Nanobody mutations against a Rhodococcus GAF domain-containing protein

The target is a GAF domain-containing protein from Rhodococcus: MPDSVPGHAGEMTHGEDPAHRNDDPALMLLGRTRALCEGCLDTVGVDGSAVAVFAGDTTRDLVYATDSTAESIDELQFTLGEGPCLAAYRSHRPELHADMADPAESARWPAFAPELVALGVRGIYAFPLGLWNGGRVGVLELYSDKPRTLDGAQYRAAEDCAAMLGPTVLEELDPTRYPSVWTDPALFPHGNVHVAAGMMAGQLRISPADAISRLRAMAFAEERRITALAEDIIAARVTFPPEEPRGERG

The starting nanobody, numbered sequentially rather than by an antibody scheme, is the first template: QVQLQESGGGLVQAGGSLRLSCAASGSISIVPVMGWYRQAPGKQRELVAHSTWDGSTNYADSVKGRFTISRDNAKNTVYLQMNSLKPEDTAVYYCNAFVLGQFAFRAEYWGQGTQVTVSS

Here is the predicted structure of the unmutated complex.
């Protein structure tokens, strides 16, 4: 993994020698995706952003977040299984919410909205990452720490960012060009949760969607991070009777 | 889980043509890369061509200008048109796909292979 995260487009340099920059987006894993995600902050005028990728309607993971708040917003939606990111992906339309403390905005996500506001986030905007052929990749997630309606120029800038990100993230997921993208454990931080869900689904003979929902409920009830619970399931420290208590190898 | 099914192999005289197909089925969501590899007796498996979901292609030098890869994302199917075939093209051709899937978010799959034999 690269040892730095771009702050803004073109800001990660080592003085006056551009030919020796260690953090050049062309040399970093998912470097162009990260640069576009960072560039959205200035061009849209928001406080942070993240990009998530979907595998079907129930499986998603974070590719990059510009800051810890953006990362927490994605983690919260992943943990709770609800929020504007999934809604935007499913509808293929942006979700624009100027103030999630407003009951009219928050009623759709009764678990997510209070937690989002507790993080200090008020505005949230999700733009689907589409492809020219109608395919779906994921979602660009934007946030503001103050109530904010995106004006027409900001909206178009976010759409432009999302339009560039869709093809770019899939291009950078090409393991024939970037072999470590397919093996690096830091990429797709919820990979083990998906493996654990598969093991639970096999042990309990339930659907993938039901398995992930149960994992979320367990993590919530035990006041644990879902990723830590997943590691325990993979290591067979947690099993699910009544059948064989061993999980399937993923 | 994902299954890859190849078709279109066979015996052909040098200078002839064949078209290979590979359809991916099962629990498929995003397939960033699909392609073809080949393995001749006594040799290592080698890349022939691959295509990304956006239509970008890459070819081994030995097949450039003679082989064309194409991809139908709606069907999760990849095709290899092989023209001007040479005896050196004789090999088992394998379909390969990288898949973002529900249980193994990053997974690589291989087909069973289809024999292509080019007689002189």

All structures and binding effects here are computed predictions, and none comes from an experiment.

1. Tyrosine in place of Trp53, in the nanobody's CDR2, is predicted to impair binding. The tryptophan lies against target Leu131, Pro167 and Leu170, and a smaller, more polar ring probably covers this hydrophobic patch less well. The variant has no reliably modelled pose, so that explanation rests on the old contacts.

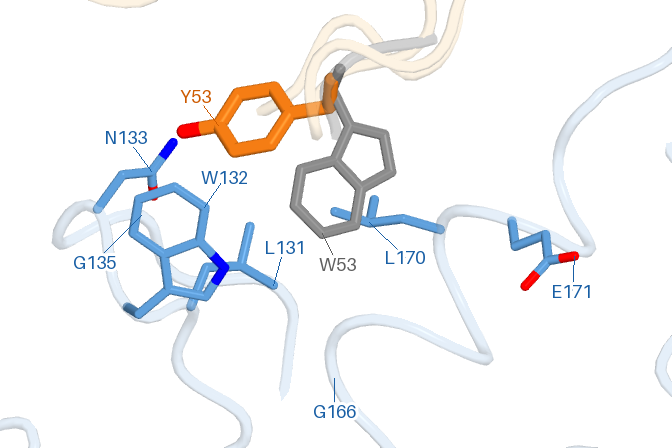
Tyrosine in place of Trp53 near target Leu131, Trp132 and Leu170, with the old side chain gray, the new one orange and the target blue. Each close-up shows one of several predicted models, with close polar atoms joined by dashes; some don't hold up in repeat predictions, and the text doesn't count them.

2. With aspartate in place of Phe98 and tyrosine in place of Arg106, both in CDR3, predicted affinity is much lower. Phe98 rests on target Pro175 and Trp182, a poor setting for a carboxylate. Arg106 touches target Trp182 and Phe188 and hydrogen-bonds to the backbone of Val181, Asp184 and Leu187, a network tyrosine is unlikely to reproduce. The new pose is uncertain, and either mutation could be responsible.

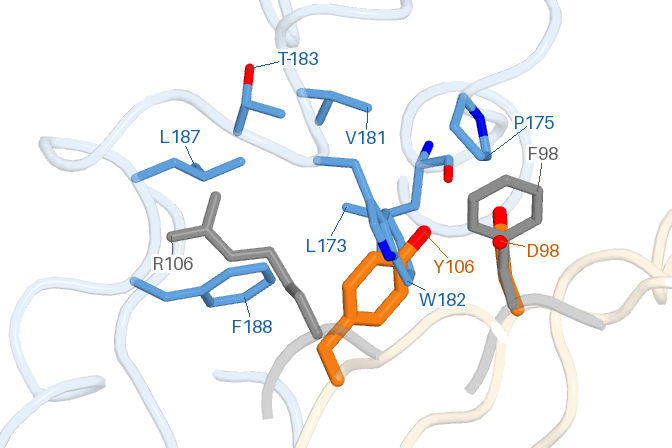
Aspartate at 98 and tyrosine at 106, overlaid on the template's pose near target Pro175, Trp182 and Phe188.

3. Tryptophan in place of Phe103 plus aspartate in place of Phe105, in CDR3, is predicted to diminish binding sharply. Phe103 meets target Gly198 and Pro208, while Phe105 nestles among target Val53, Ala55, Thr59, Asp61, Phe188 and His194. No dependable pose emerges. Burying a negative charge beside Asp61 looks costly, though the larger ring at 103 may also contribute.

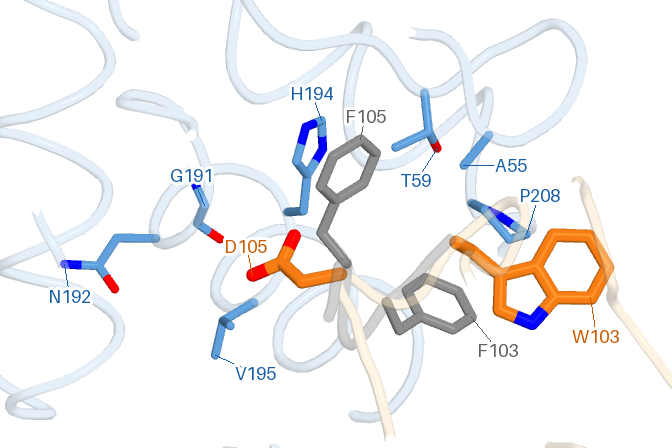
Tryptophan at 103 and aspartate at 105, overlaid on the template's pose near target Thr59, His194 and Pro208.

4. Isoleucine in place of Ser29, in CDR1, and asparagine in place of Arg106 have a strongly negative predicted effect. Ser29 touches target Ala55 and hydrogen-bonds to the Gly56 backbone. Isoleucine adds bulk there, and asparagine is probably too short to reach arginine's partners. The variant cannot be placed with confidence, and the two effects cannot be separated.

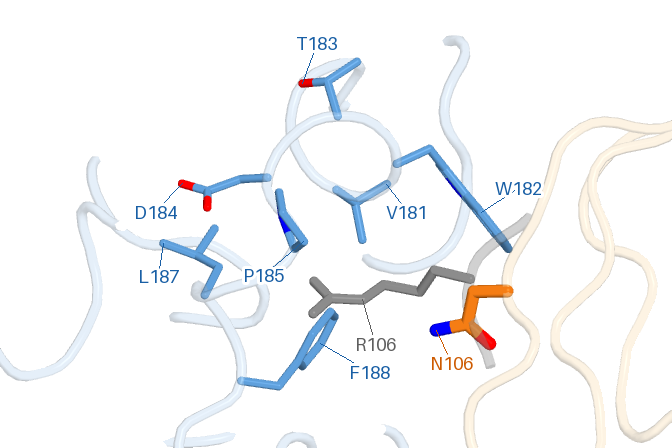
Asparagine in place of Arg106 near target Trp182, Asp184 and Leu187.

5. Tyrosines in place of both Ser29 and Phe98 are expected to reduce affinity greatly, leaving the pose unresolved. Position 98 keeps a ring that could still meet target Pro175 and Trp182, whereas position 29 gains a large one next to target Ala55 and Gly56. Crowding at 29 is plausible, but this pair alone cannot establish it.

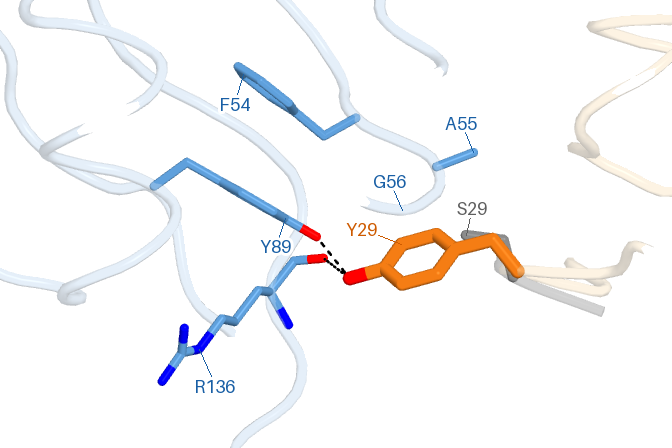
Tyrosine in place of Ser29 near target Phe54, Ala55 and Gly56.

6. Tyrosine in place of Trp53, now with leucine in place of Arg106, is predicted to impair binding severely. No trustworthy pose results, and the drop exceeds that of the tyrosine alone, which implicates position 106. Leucine could offer hydrophobic contact to target Trp182 and Phe188, but its side chain cannot donate hydrogen bonds to the nearby backbone.

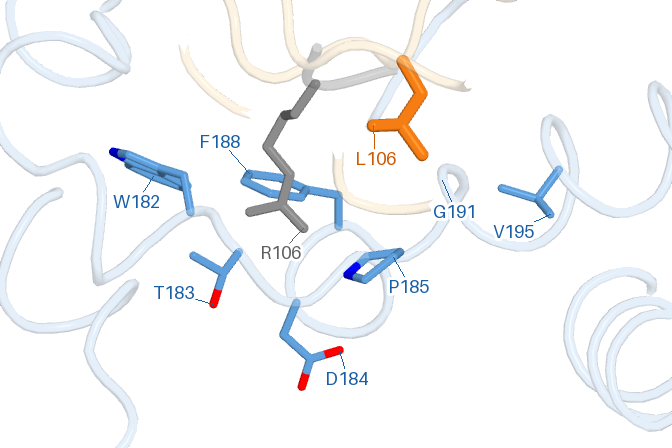
Leucine in place of Arg106 near target Trp182, Asp184 and Phe188.

7. For glutamine in place of Asp54, in CDR2, predicted affinity is lower. The aspartate sits against target Trp132, and glutamine is longer and uncharged. With the variant's placement in doubt, the contacts do not show which difference matters.

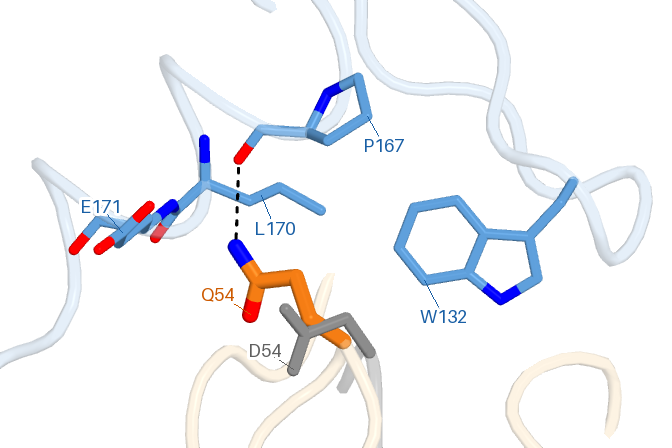
Glutamine in place of Asp54 near target Trp132, Pro167 and Glu171.

8. Methionine in place of Ala107, in CDR3, is predicted to diminish binding substantially. Alanine only grazes target Trp182, so there is little contact to lose. The model gives no firm pose, but a long side chain may crowd that tryptophan or distort the nanobody loop beside Arg106.

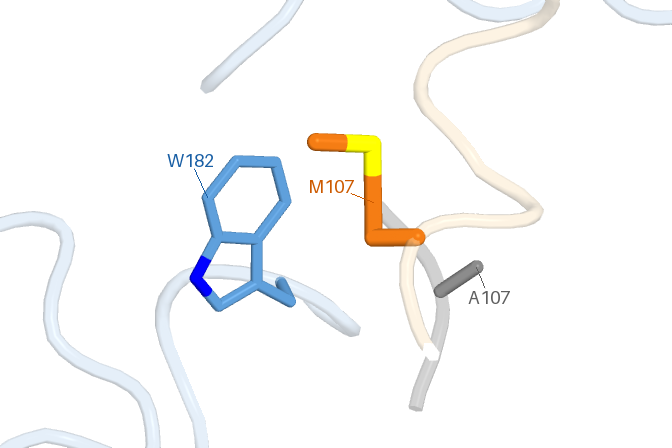
Methionine in place of Ala107 near target Trp182.

9. Isoleucine in place of Leu100, in CDR3, is predicted to improve binding. Both isomers touch target Trp182, and the gains appear nearby: nanobody Gln102 picks up target Ala55 and Pro208, and Arg106 now also rests against target Leu187. Isoleucine branches closer to the backbone, which may settle the loop into a better fit. This variant becomes the template.

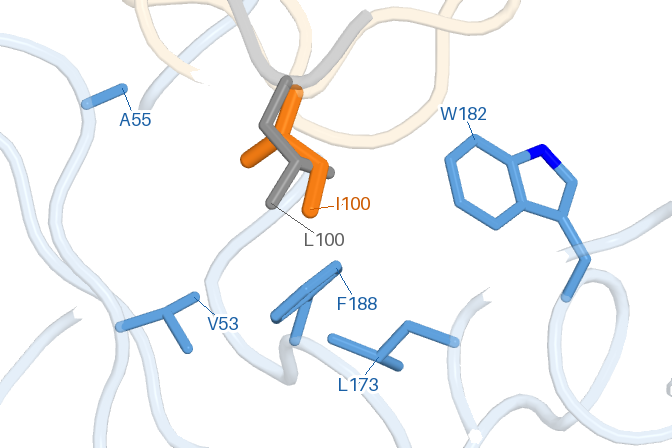
Isoleucine in place of Leu100 near target Val53, Trp182 and Phe188.

10. The predicted effect of tryptophan in place of Ser29 with histidine in place of Gln102, in CDR3, is strongly negative. Both original residues touch target Ala55 and Gly56, and Gln102 also reaches Pro208. Two rigid rings may be too much for this shared spot, though the pose is too uncertain to blame either one.

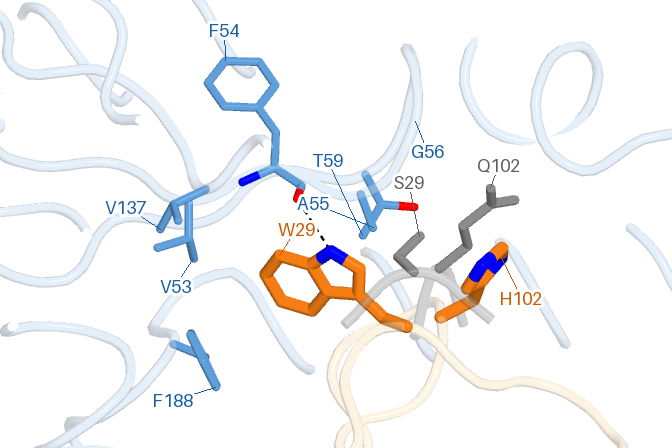
Tryptophan at 29 and histidine at 102 near target Ala55, Gly56 and Thr59.

11. Leucine in place of Ile100 with glycine in place of Gln102 is expected to reduce affinity. The first mutation undoes the gain of variant 9, and the second removes the side chain lying along target Ala55, Gly56 and Pro208. The pose is unreliable, and glycine's own cost is unclear because the reversion could explain a drop by itself.

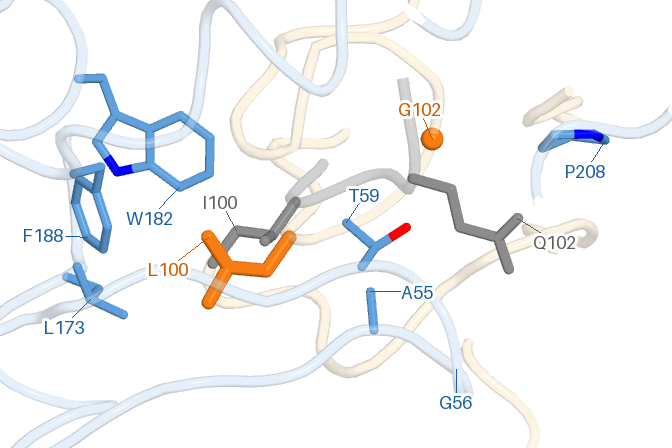
Leucine at 100 and glycine at 102 near target Ala55, Trp182 and Pro208.

12. With leucines in place of Phe103 and Phe105, predicted affinity is far lower. In this template Phe103 covers target Ala197, Gly198, Ala201 and Pro208, and Phe105 fills its site between the target's strands and Phe188 and His194. No convincing pose remains. Since leucine is also hydrophobic, at least one position seems to need the size or flatness of a ring.

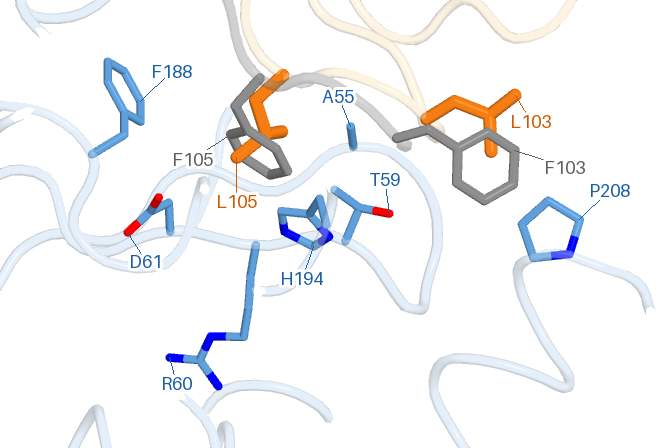
Leucines at 103 and 105 near target Thr59, Phe188, His194 and Pro208.

13. Arginine in place of Pro32, in CDR1, together with glutamine in place of Phe105, is predicted to impair binding heavily. Pro32 has no consistent target contact in this template, while Phe105 has an extensive set. Losing that ring for a polar amide is the likelier cause, although the pose is unsettled and the arginine is not tested alone.

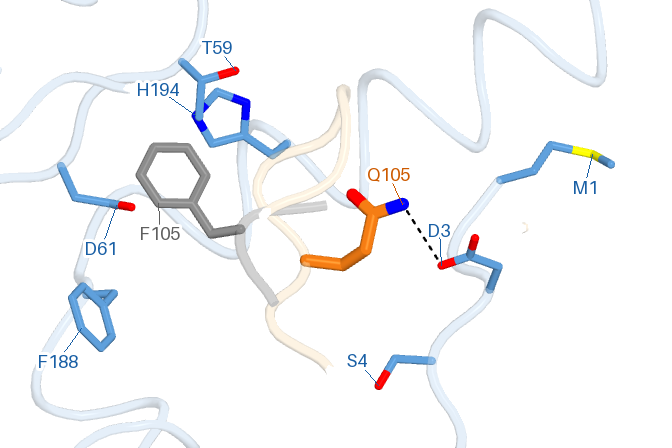
Glutamine in place of Phe105 near target Thr59, Asp61, Phe188 and His194.

14. Isoleucine in place of Pro32 and glutamate in place of Gln102 are predicted to boost binding. Ile32 reaches target Leu173 and Asp174, where proline had no steady partner, and Glu102 keeps glutamine's contacts with target Ala55, Gly56 and Pro208. Nanobody Ser29 gains a hydrogen bond to the target's Phe54 backbone, while Ile100 loses touch with target Trp182. The added CDR1 contact may explain the gain, but neither mutation is isolated. Both enter the template.

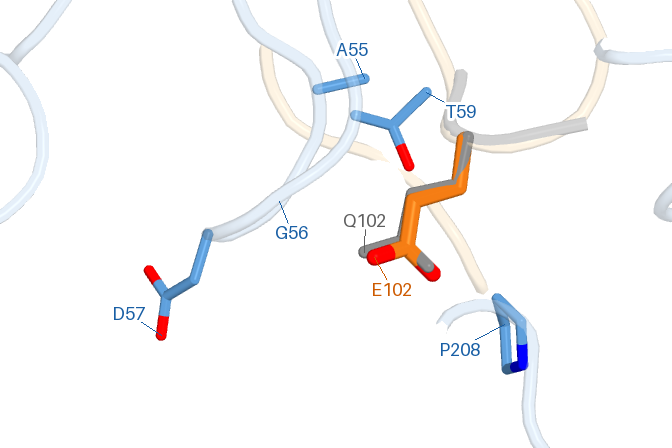
Glutamate in place of Gln102 near target Ala55, Gly56 and Pro208.

15. Serines in place of His50, in CDR2, and Phe105 are expected to reduce affinity markedly. His50 leans on target Thr176, and Phe105 now touches target Phe54 as well as its earlier partners. Small polar side chains would probably leave gaps at both sites. The pose is doubtful, and each mutation's share is unknown.

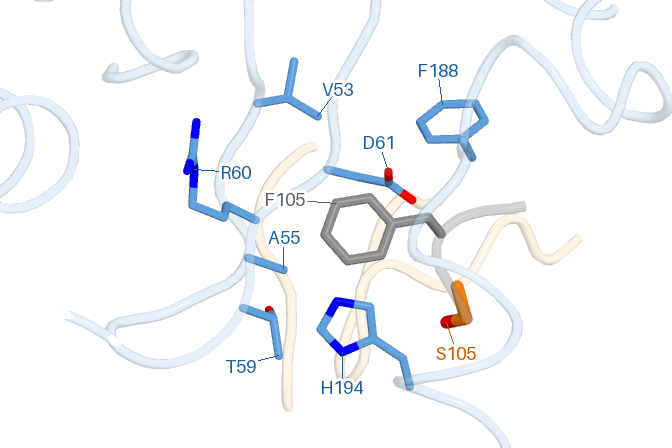
Serine in place of Phe105 near target Val53, Asp61, Phe188 and His194.

16. Tryptophan in place of Ser56, in CDR2, with glutamate in place of Arg106 gives much lower predicted affinity. Ser56 only brushes target Arg177, whereas Arg106 here hydrogen-bonds to the backbone of target Trp182, Asp184 and Leu187. Glutamate would likely face carbonyl oxygens with no hydrogen to donate. There is no credible pose, and the tryptophan may add a penalty of its own.

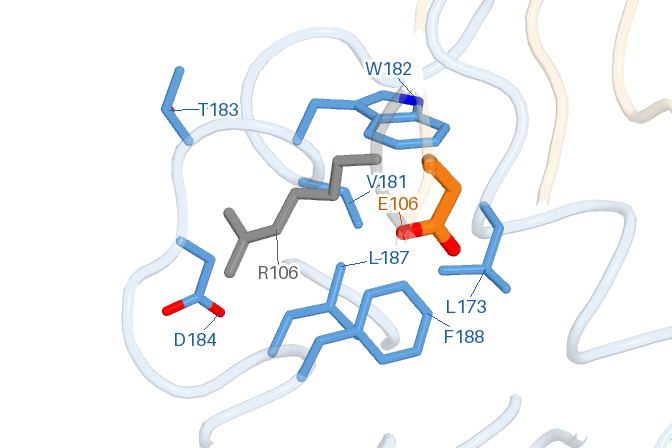
Glutamate in place of Arg106, overlaid on the template's pose near target Trp182, Asp184 and Leu187.

17. Tyrosine in place of Phe98 with glycine in place of Ala107 is expected to enhance affinity. Tyr98 keeps target Pro175 and Trp182 and adds Thr176, whose polar character may suit the hydroxyl. Gly107 skims target Trp182 as alanine did, and nanobody Ile32 loses target Leu173. The credit cannot be divided, but tyrosine's fit here makes position 29 the likelier problem in variant 5. Both mutations are kept.

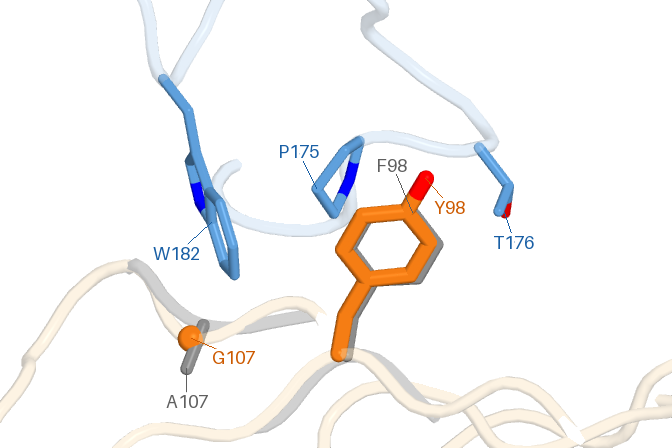
Tyrosine at 98 and glycine at 107 near target Pro175, Thr176 and Trp182.

Variant 17 is the best design overall, carrying Ile32, Tyr98, Ile100, Glu102 and Gly107. Its interface is modelled with confidence, and its predicted affinity is far higher than that of the starting nanobody.

Final sequence: QVQLQESGGGLVQAGGSLRLSCAASGSISIVIVMGWYRQAPGKQRELVAHSTWDGSTNYADSVKGRFTISRDNAKNTVYLQMNSLKPEDTAVYYCNAYVIGEFAFRGEYWGQGTQVTVSS

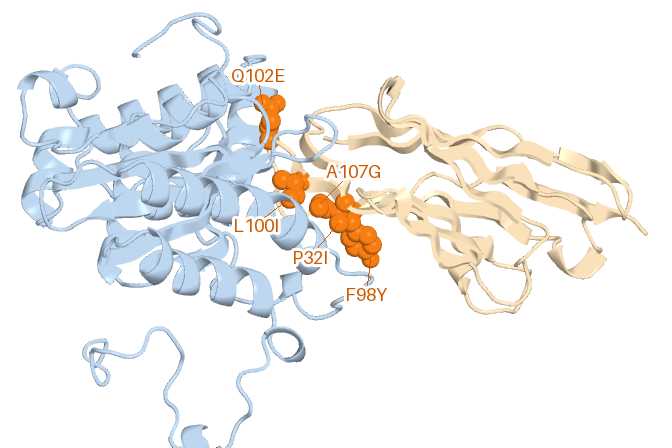
The final complex, with the target pale blue, the nanobody pale orange and the side chains that differ from the start as orange spheres.

For this target, the predictions favor an interface built on CDR3. Phe105 supplies a ring between the target's Val53 to Asp61 stretch and its Phe188 and His194, and Phe103 covers the helical surface around target Gly198 and Pro208. Arg106 supplies long-reaching hydrogen-bond donors for the backbone of target Trp182, Asp184 and Leu187. Every variant replacing one of these fares much worse, although each carries a second mutation.

Around that core, the predictions favor tryptophan at nanobody position 53 for the Leu131, Pro167 and Leu170 patch, aspartate over glutamine at 54, and an aromatic ring at 98 against target Pro175 and Trp182. Isoleucine is preferred to leucine at 100, where it ends up against target Val53. Ile32, Glu102 and Gly107 also suit the site, though they are supported only as parts of pairs. The changes to avoid are bulky side chains at 29 or 107, smaller or polar replacements for Phe105, and anything at 106 that gives up arginine's hydrogen bonds.